An antibody Fv against an XRE family transcriptional regulator

The surface this antibody covers is a patch of helices and adjoining loops on an XRE family transcriptional regulator from Eubacteriales. All structures and binding effects described here are computed predictions, not measurements.

The target, possibly one domain of the protein: MKLVPYGKRLIKLRGNRSQAEVAKAVGIATSTLGMYETEQRVPRDSTKIALAKYYKTTVQKIFLPKMSHKVT

The starting Fv: VH: EVQLVESGGGLVQPGGSLRLSCAASGFTFSDYPIHWVRQAPGKGLEWVASIGPLTGGSSYADSVKGRFTISADTSKNTAYLQMNSLRAEDTAVYYCARDYTSDDDDGDDGGSYFGYWGQGTLVTVSS VL: DIQMTQSPSSLSASVGDRVTITCRASQSISKYLAWYQQKPGKAPKLLIYSASSLASGVPSRFSGSRSGTDFTLTISSLQPEDFATYYCQQVYLFPFTFGQGTKVEIK

Here is the predicted structure of the unmutated complex.
């Protein structure tokens, strides 16, 4: 099973929106969103929450791997 | 204590190559981006490249794209700048830097500010 | 790319003077600006982040402010150890860009 890195999940969630649009809505620099998407920098918890709210999902779905949900 | 130590600078001919190292200690290396910033003699500061040490995700200034490669080895807590096809205008002191954090700060406001710097290493590109 | 224009290029002032350095961005960068101090032969030192927030260990005589795309670094009472070159840097967009610097000389 291959994990999708959270940076790629962020890029997929952003879709056809610009980085500037999302970064403004979340309250971060456009370069900072770029660094999150390339995983150069890890978001602090408040930013993780803001991204999840903006994308209408959960911090877990974006930032945690979906492992071992069926091991038995 | 956060420490960054650059090494690998020296004299090189145009068209040559050089590899700089940035040895890090006093923090969890994989958690923070590492940046290279250069300063030509008597001149201002120029951002060169950034890397996330865990993934290798990187960004470059246009002036160095295709010639410089930033990398990191988390087992050695060291970032590298491989500089190829060197030109006279690459002559500079090269600093590595890490993002700022503060004990008193309620957190980063979503910007990447260079809070910790090494001492620099001089690269001279001359015929 | 975002150009950062500092003024003045240099200044001379006496100990105790109030010193003001201005940095203008070529486009909106919101609050994503830093100020650095650099002494001869040394690495830069972060003074101000997020336009107006004081970095840890930086004396309270340093302050930063923003009005639109104009940013100001103020030293309320210049001290002998403040002889240095000061740089602004935007961190809003890649590439991160610095102003050209302002050299502060003590009379």

H: and L: mark the binder's heavy and light chains, each numbered sequentially, and unprefixed residues belong to the target. Each step makes swaps in the reference, the best design so far, and is compared with it.

Problem 1. What do H:G107Y, H:D109E, H:S112H and L:F96N do to predicted affinity?

Solution. They lower it, and the reference stands. In CDR-H3, H:Gly107 grazes Arg44, H:Asp109 lies near Ile28 and Arg44, and H:Ser112 near Thr32, Met35 and Arg41. In CDR-L3, L:Phe96 packs on Ser31. The variant has no reliable pose, so its contacts are unknown and no single swap can be blamed.

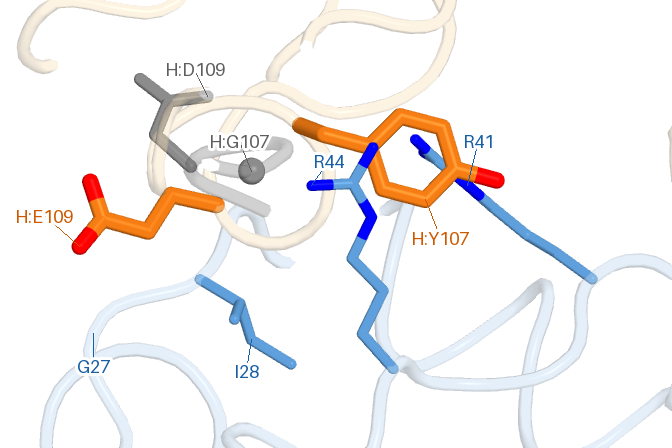
H:D109E and H:G107Y near Ile28, Arg41 and Arg44, with old side chains gray, new ones orange and target residues blue. Here and below, any dashes link polar atoms that lie close in one sampled model; only those that persist from model to model count as bonds in the text.

Problem 2. Describe briefly the predicted binding consequence of H:G111D with L:F94Y.

Solution. A large decline, so neither is kept. In the reference, the backbone of H:Gly111 hydrogen-bonds to Arg41, and L:Phe94 rests against Ser31 and Met35. The variant cannot be placed with confidence. A carboxylate or an added hydroxyl may be hard to accommodate in such close quarters.

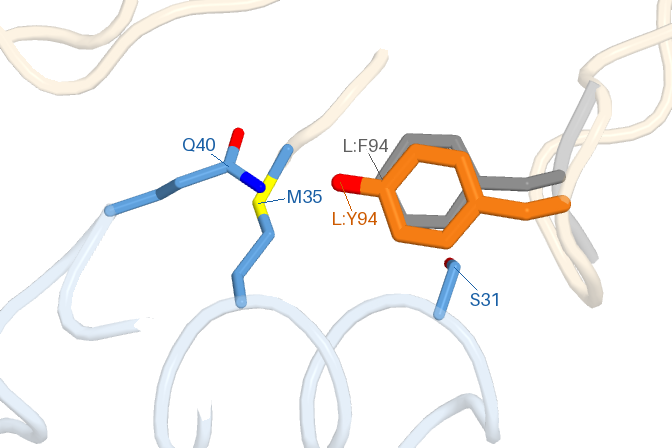
L:F94Y with Ser31, Met35 and Gln40.

Problem 3. Are H:G52L, H:S112L, L:Y32M and L:F94T good or bad news for predicted binding?

Solution. Very bad news, and all are dropped. L:Tyr32, in CDR-L1, hydrogen-bonds to the backbone of Gly27 and Ile28 and packs on Ile28 and Ala29. Methionine lacks its hydroxyl, and threonine lacks the ring of L:Phe94. Leucines replace small residues at H:Ser112 and at H:Gly52, near Glu39 and Gln40. No dependable pose emerges to show which change matters.

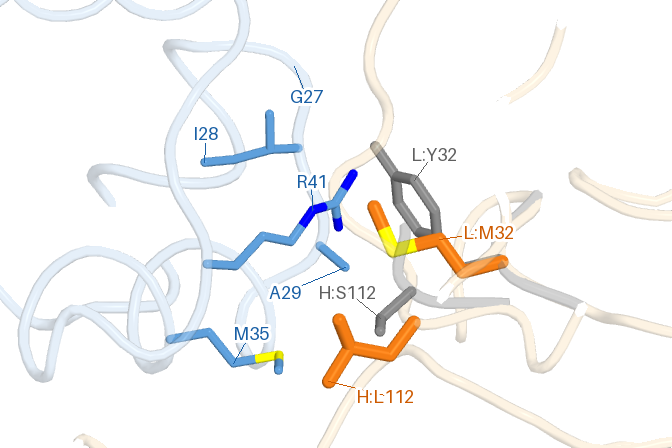
L:Y32M and H:S112L, laid onto the earlier design's pose, with Gly27, Ile28, Ala29, Met35 and Arg41.

Problem 4. What do H:P33R and L:F94L do to predicted affinity?

Solution. They lower it sharply and are discarded. H:Pro33, in CDR-H1, packs on Met35, Gln40 and Arg41. Arginine would bring a long, positive side chain beside Arg41, while leucine shrinks the side chain facing Ser31 and Met35. With the variant's pose uncertain, crowding and repulsion are only plausible causes.

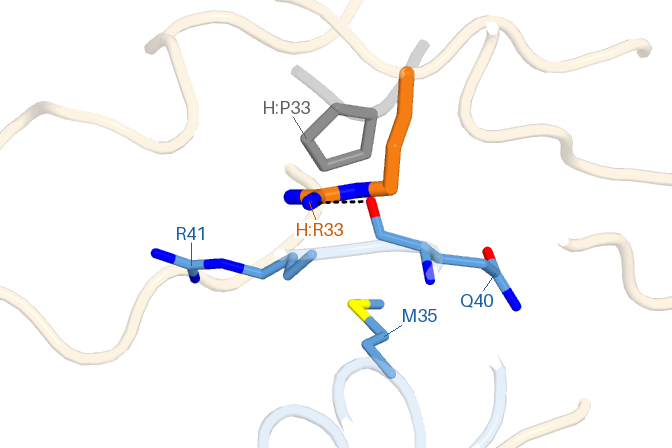
H:P33R with Met35, Gln40 and Arg41.

Problem 5. Describe briefly the predicted binding consequence of H:D106E with L:Y92M.

Solution. A large improvement, making this the new reference. H:Asp106 has no steady contact, whereas the longer glutamate just reaches Arg44, and nearby H:Asp108 gains a salt bridge to that arginine. L:Met92 keeps the tyrosine's packing on Ala29 and its backbone hydrogen bonds with Thr30 and Ser31. Better charge pairing may explain the gain, but the swaps are not tested separately.

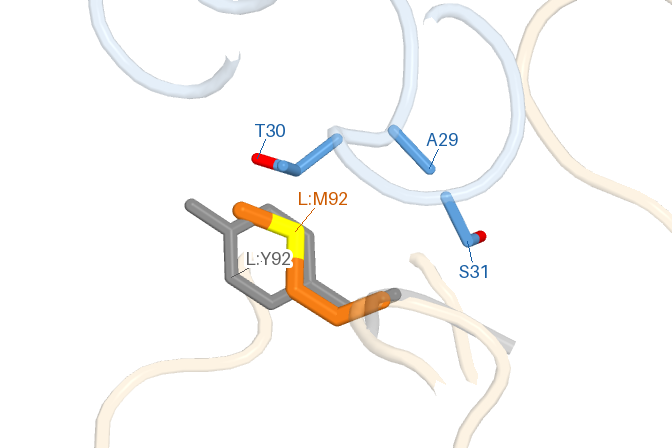
L:Y92M with Ala29, Thr30 and Ser31.

Problem 6. Is the combination of H:D99Q, H:D105E, H:G111S and L:V91E good or bad news for predicted binding?

Solution. Bad news, so the reference stays. H:Asp99, in CDR-H3, forms a salt bridge with Arg41, which neutral glutamine only brushes. The bridge from H:Asp108 to Arg44 also disappears. H:Ser111 retains its backbone bond to Arg41, H:Glu105 gains one to Arg44, and L:Glu91 adds a side-chain bond to Ser31. These and other new hydrogen bonds apparently cannot replace the lost charge pairs.

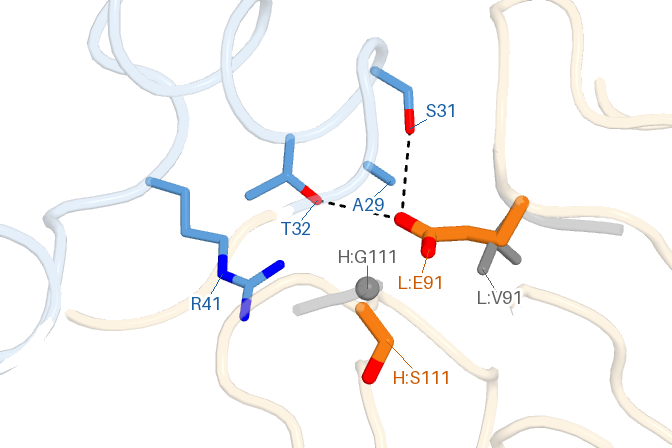
L:V91E and H:G111S with Ala29, Ser31, Thr32 and Arg41.

Problem 7. What does H:P33L do to predicted affinity?

Solution. It lowers it greatly and is not kept. In this reference, proline packs on Met35 and Arg41. Leucine touches both plus Gln40, and L:Phe96 gains packing on Met35, so the contacts do not explain the loss. Proline's compact ring or its restraint on the loop may be what counts.

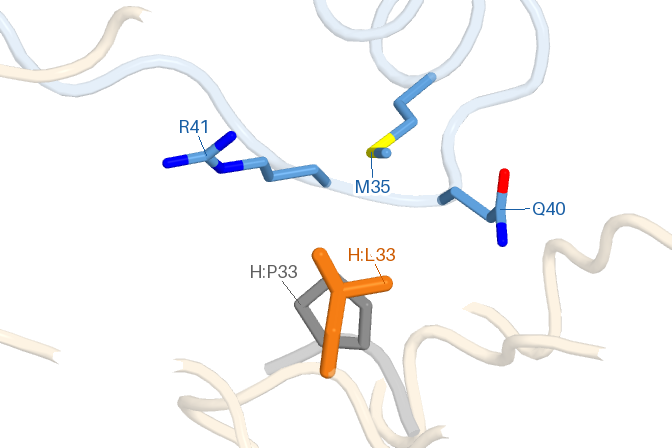
H:P33L with Met35, Gln40 and Arg41.

Problem 8. Describe briefly the predicted binding consequence of H:S59E, H:D99W, H:G110D and L:F96H.

Solution. A steep decline, leaving the reference unchanged. The swaps alter H:Ser59, which hydrogen-bonds to Gln40 from CDR-H2, and H:Gly110, whose backbone bonds to Ala29 and Thr32. They also remove the charge of H:Asp99 opposite Arg41 and put a more polar ring against Ser31. Any of these could contribute, and the variant yields no trustworthy pose.

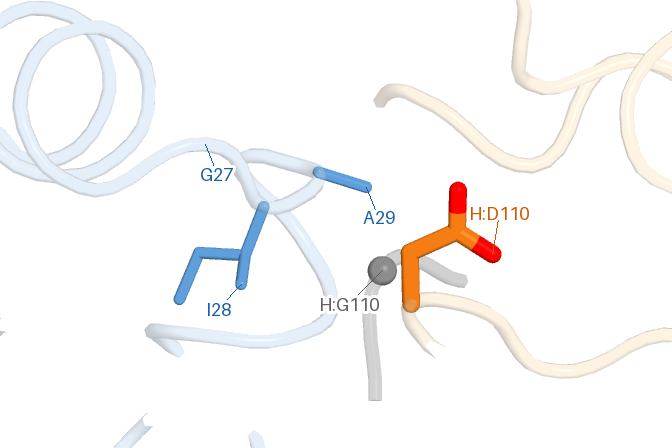
H:G110D with Gly27, Ile28 and Ala29.

Problem 9. Are H:P33F, H:S58Y, H:S59L and H:S112Y good or bad news for predicted binding?

Solution. Very bad news, and none carries forward. All add bulk: at H:Pro33 and H:Ser112, beside Met35 and Arg41, and at H:Ser58 and H:Ser59, beside Gln40. Leucine also lacks the hydroxyl that bonds to Gln40. Crowding is a reasonable guess, though the variant's placement is too uncertain to confirm it.

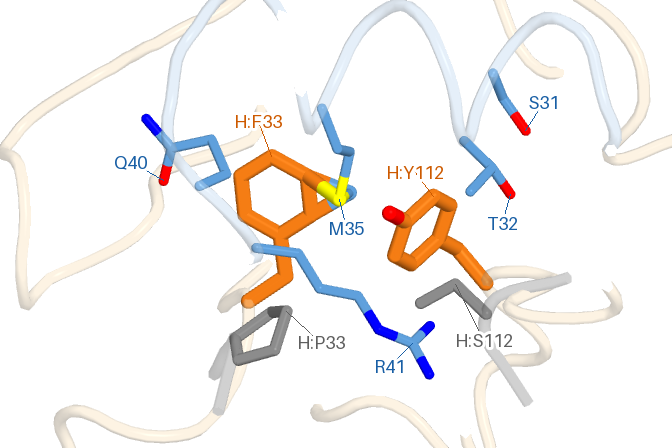
H:P33F and H:S112Y with Ser31, Thr32, Met35, Gln40 and Arg41.

Problem 10. What do H:S50N, H:G57S, H:Y100R and H:G110R do to predicted affinity?

Solution. They raise it, and the variant becomes the reference. In CDR-H2, the side chain of H:Asn50 and the backbone of H:Ser57 hydrogen-bond to Gln40, which their predecessors only skim. H:Arg100 lightly touches Arg41, Val42 and Arg44, where tyrosine has no steady contact. H:Arg110 keeps glycine's backbone bonds and packs on Ile28, while H:Asp109 gains a bond to Tyr36.

The new polar contacts may outweigh the losses, which are the bonds from H:Ser59 to Gln40 and L:Met92 to Thr30, and the H:Asp108 salt bridge. Credit belongs to the set as a whole.

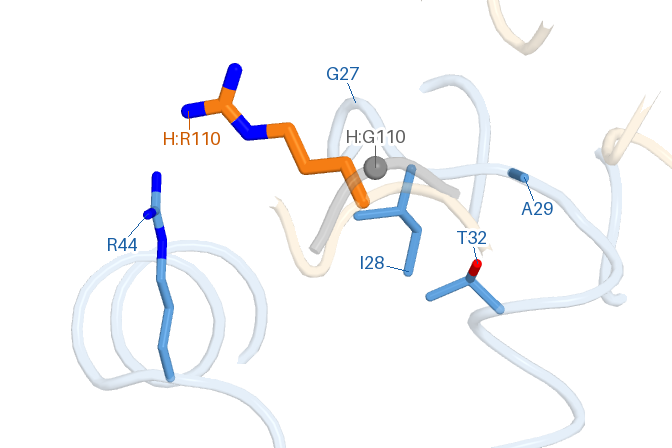
H:G110R with Gly27, Ile28, Ala29, Thr32 and Arg44.

Problem 11. Describe briefly the predicted binding consequence of H:S58L with L:Y32I.

Solution. A large decline, and both are rejected. H:Leu58 grazes Gln40 just as serine does. L:Ile32 still packs on Ala29, but loses tyrosine's packing on Ile28 and its hydrogen bonds to the Gly27 and Ile28 backbone. That makes the light-chain swap the likelier cause, although it is not isolated.

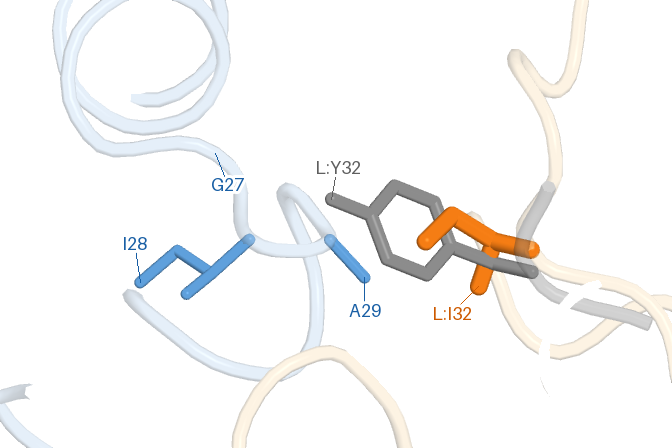
L:Y32I with Gly27, Ile28 and Ala29.

Problem 12. Are H:I51L and H:D99Q good or bad news for predicted binding?

Solution. Very bad news, so the reference holds. H:Leu51 gives up only a faint contact with Gln40. H:Gln99 packs on Arg41 and hydrogen-bonds to it, but cannot form aspartate's salt bridge. The backbone bonds from H:Gly111 to Arg41 and H:Glu106 to Arg44 vanish, as does H:Pro33 packing on Met35. Together with step 6, this suggests that the negative charge matters.

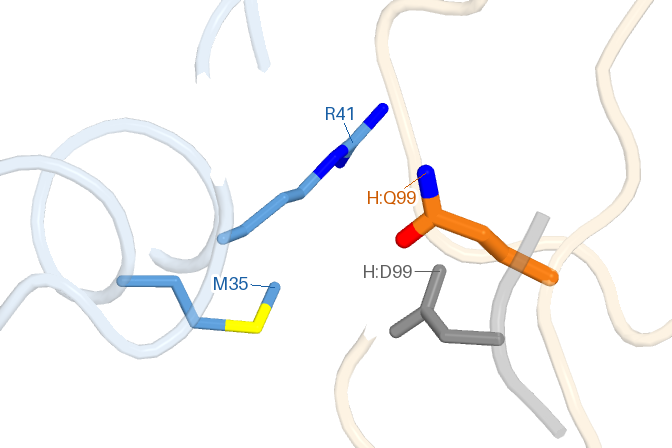
H:D99Q with Met35 and Arg41.

Problem 13. What does H:R110G do to predicted affinity?

Solution. It raises it, giving a new reference. Glycine loses the packing on Ile28 but keeps the backbone bonds to Ala29 and Thr32. H:Arg100 now packs on Arg44 and bonds to the Val42 backbone, and H:Ser102 gains a backbone bond to Arg44 as H:Glu106 loses one. The loop may settle better without a side chain here. The gain in step 10 therefore seems to come from its other swaps.

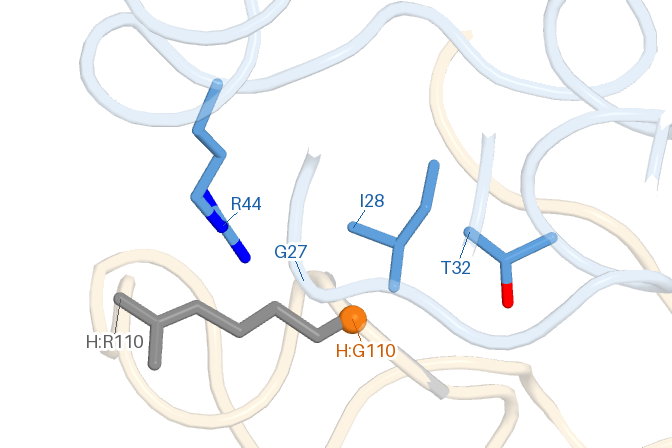
H:R110G with Gly27, Ile28, Thr32 and Arg44.

Problem 14. Describe briefly the predicted binding consequence of H:D104E.

Solution. No meaningful change, so aspartate stays. Either acid at this CDR-H3 position makes only glancing contact with Arg44. The swap preserves the charge, and the extra length apparently finds nothing new to hold.

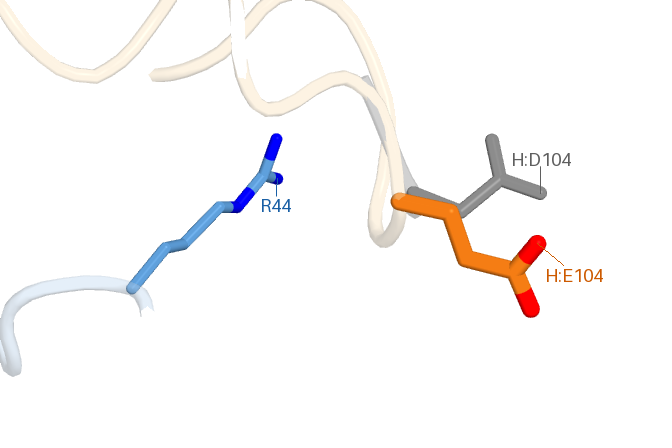
H:D104E with Arg44.

Problem 15. Are H:D104P and H:S112I good or bad news for predicted binding?

Solution. Very bad news, and neither is kept. H:Pro104 still skims Arg44, but removes a charge and restricts the backbone. H:Ile112 packs on Met35 and Arg41, which serine only brushes. Although H:Thr101 gains a bond to Arg44 and H:Asp108 one to Thr47, H:Arg100 loses its contacts with Arg41 and Val42. Either swap may be reshaping CDR-H3 unfavorably.

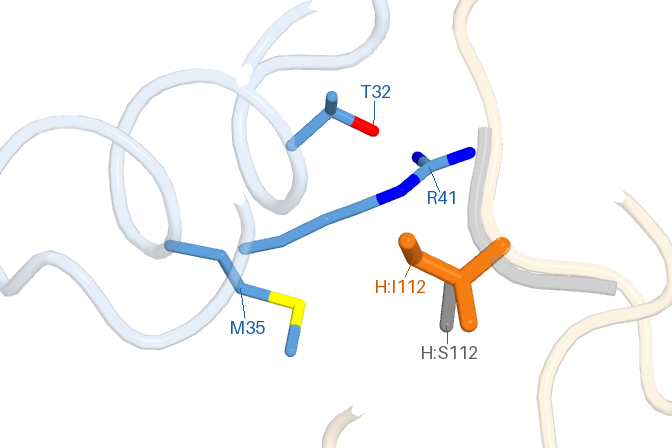
H:S112I with Thr32, Met35 and Arg41.

The best design overall comes from step 13. It carries H:S50N, H:G57S, H:Y100R, H:D106E and L:Y92M, has a confidently modelled interface, and is predicted to bind far better than the start.

Its sequence: VH: EVQLVESGGGLVQPGGSLRLSCAASGFTFSDYPIHWVRQAPGKGLEWVANIGPLTGSSSYADSVKGRFTISADTSKNTAYLQMNSLRAEDTAVYYCARDRTSDDDEGDDGGSYFGYWGQGTLVTVSS VL: DIQMTQSPSSLSASVGDRVTITCRASQSISKYLAWYQQKPGKAPKLLIYSASSLASGVPSRFSGSRSGTDFTLTISSLQPEDFATYYCQQVMLFPFTFGQGTKVEIK

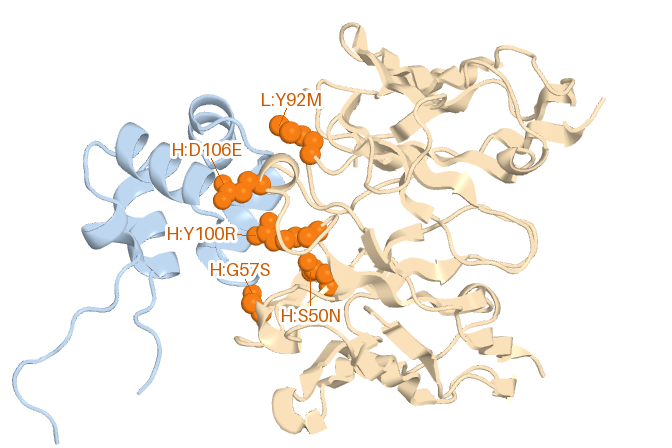
The whole final complex, with the target pale blue, the binder pale orange and side chains that differ from the start as orange spheres.

The predictions favor an acidic CDR-H3 around the target's arginines. In the best design, H:Asp99 and H:Asp109 form salt bridges with Arg41, and H:Asp108 with Arg44. H:Arg100 packs on both despite its like charge. Glycine is preferred to arginine at H:110, where the backbone does the bonding to Ala29 and Thr32.

Elsewhere they favor modest polar side chains, H:Asn50, H:Thr55 and H:Ser57, along Thr38, Glu39 and Gln40, and compact H:Pro33 against Met35 and Arg41. On the light chain, L:Tyr32 offers a ring and a hydroxyl to the Gly27 to Ala29 loop, L:Met92 packs on Ala29, and L:Phe94 and L:Phe96 cover Ser31.

They argue against enlarging H:Pro33. Neutralizing H:Asp99, adding bulk at H:Ser112, and replacing L:Tyr32 or either phenylalanine also look unfavorable, though these are tested only alongside other swaps. On this target, extra contacts alone do not ensure better predicted binding.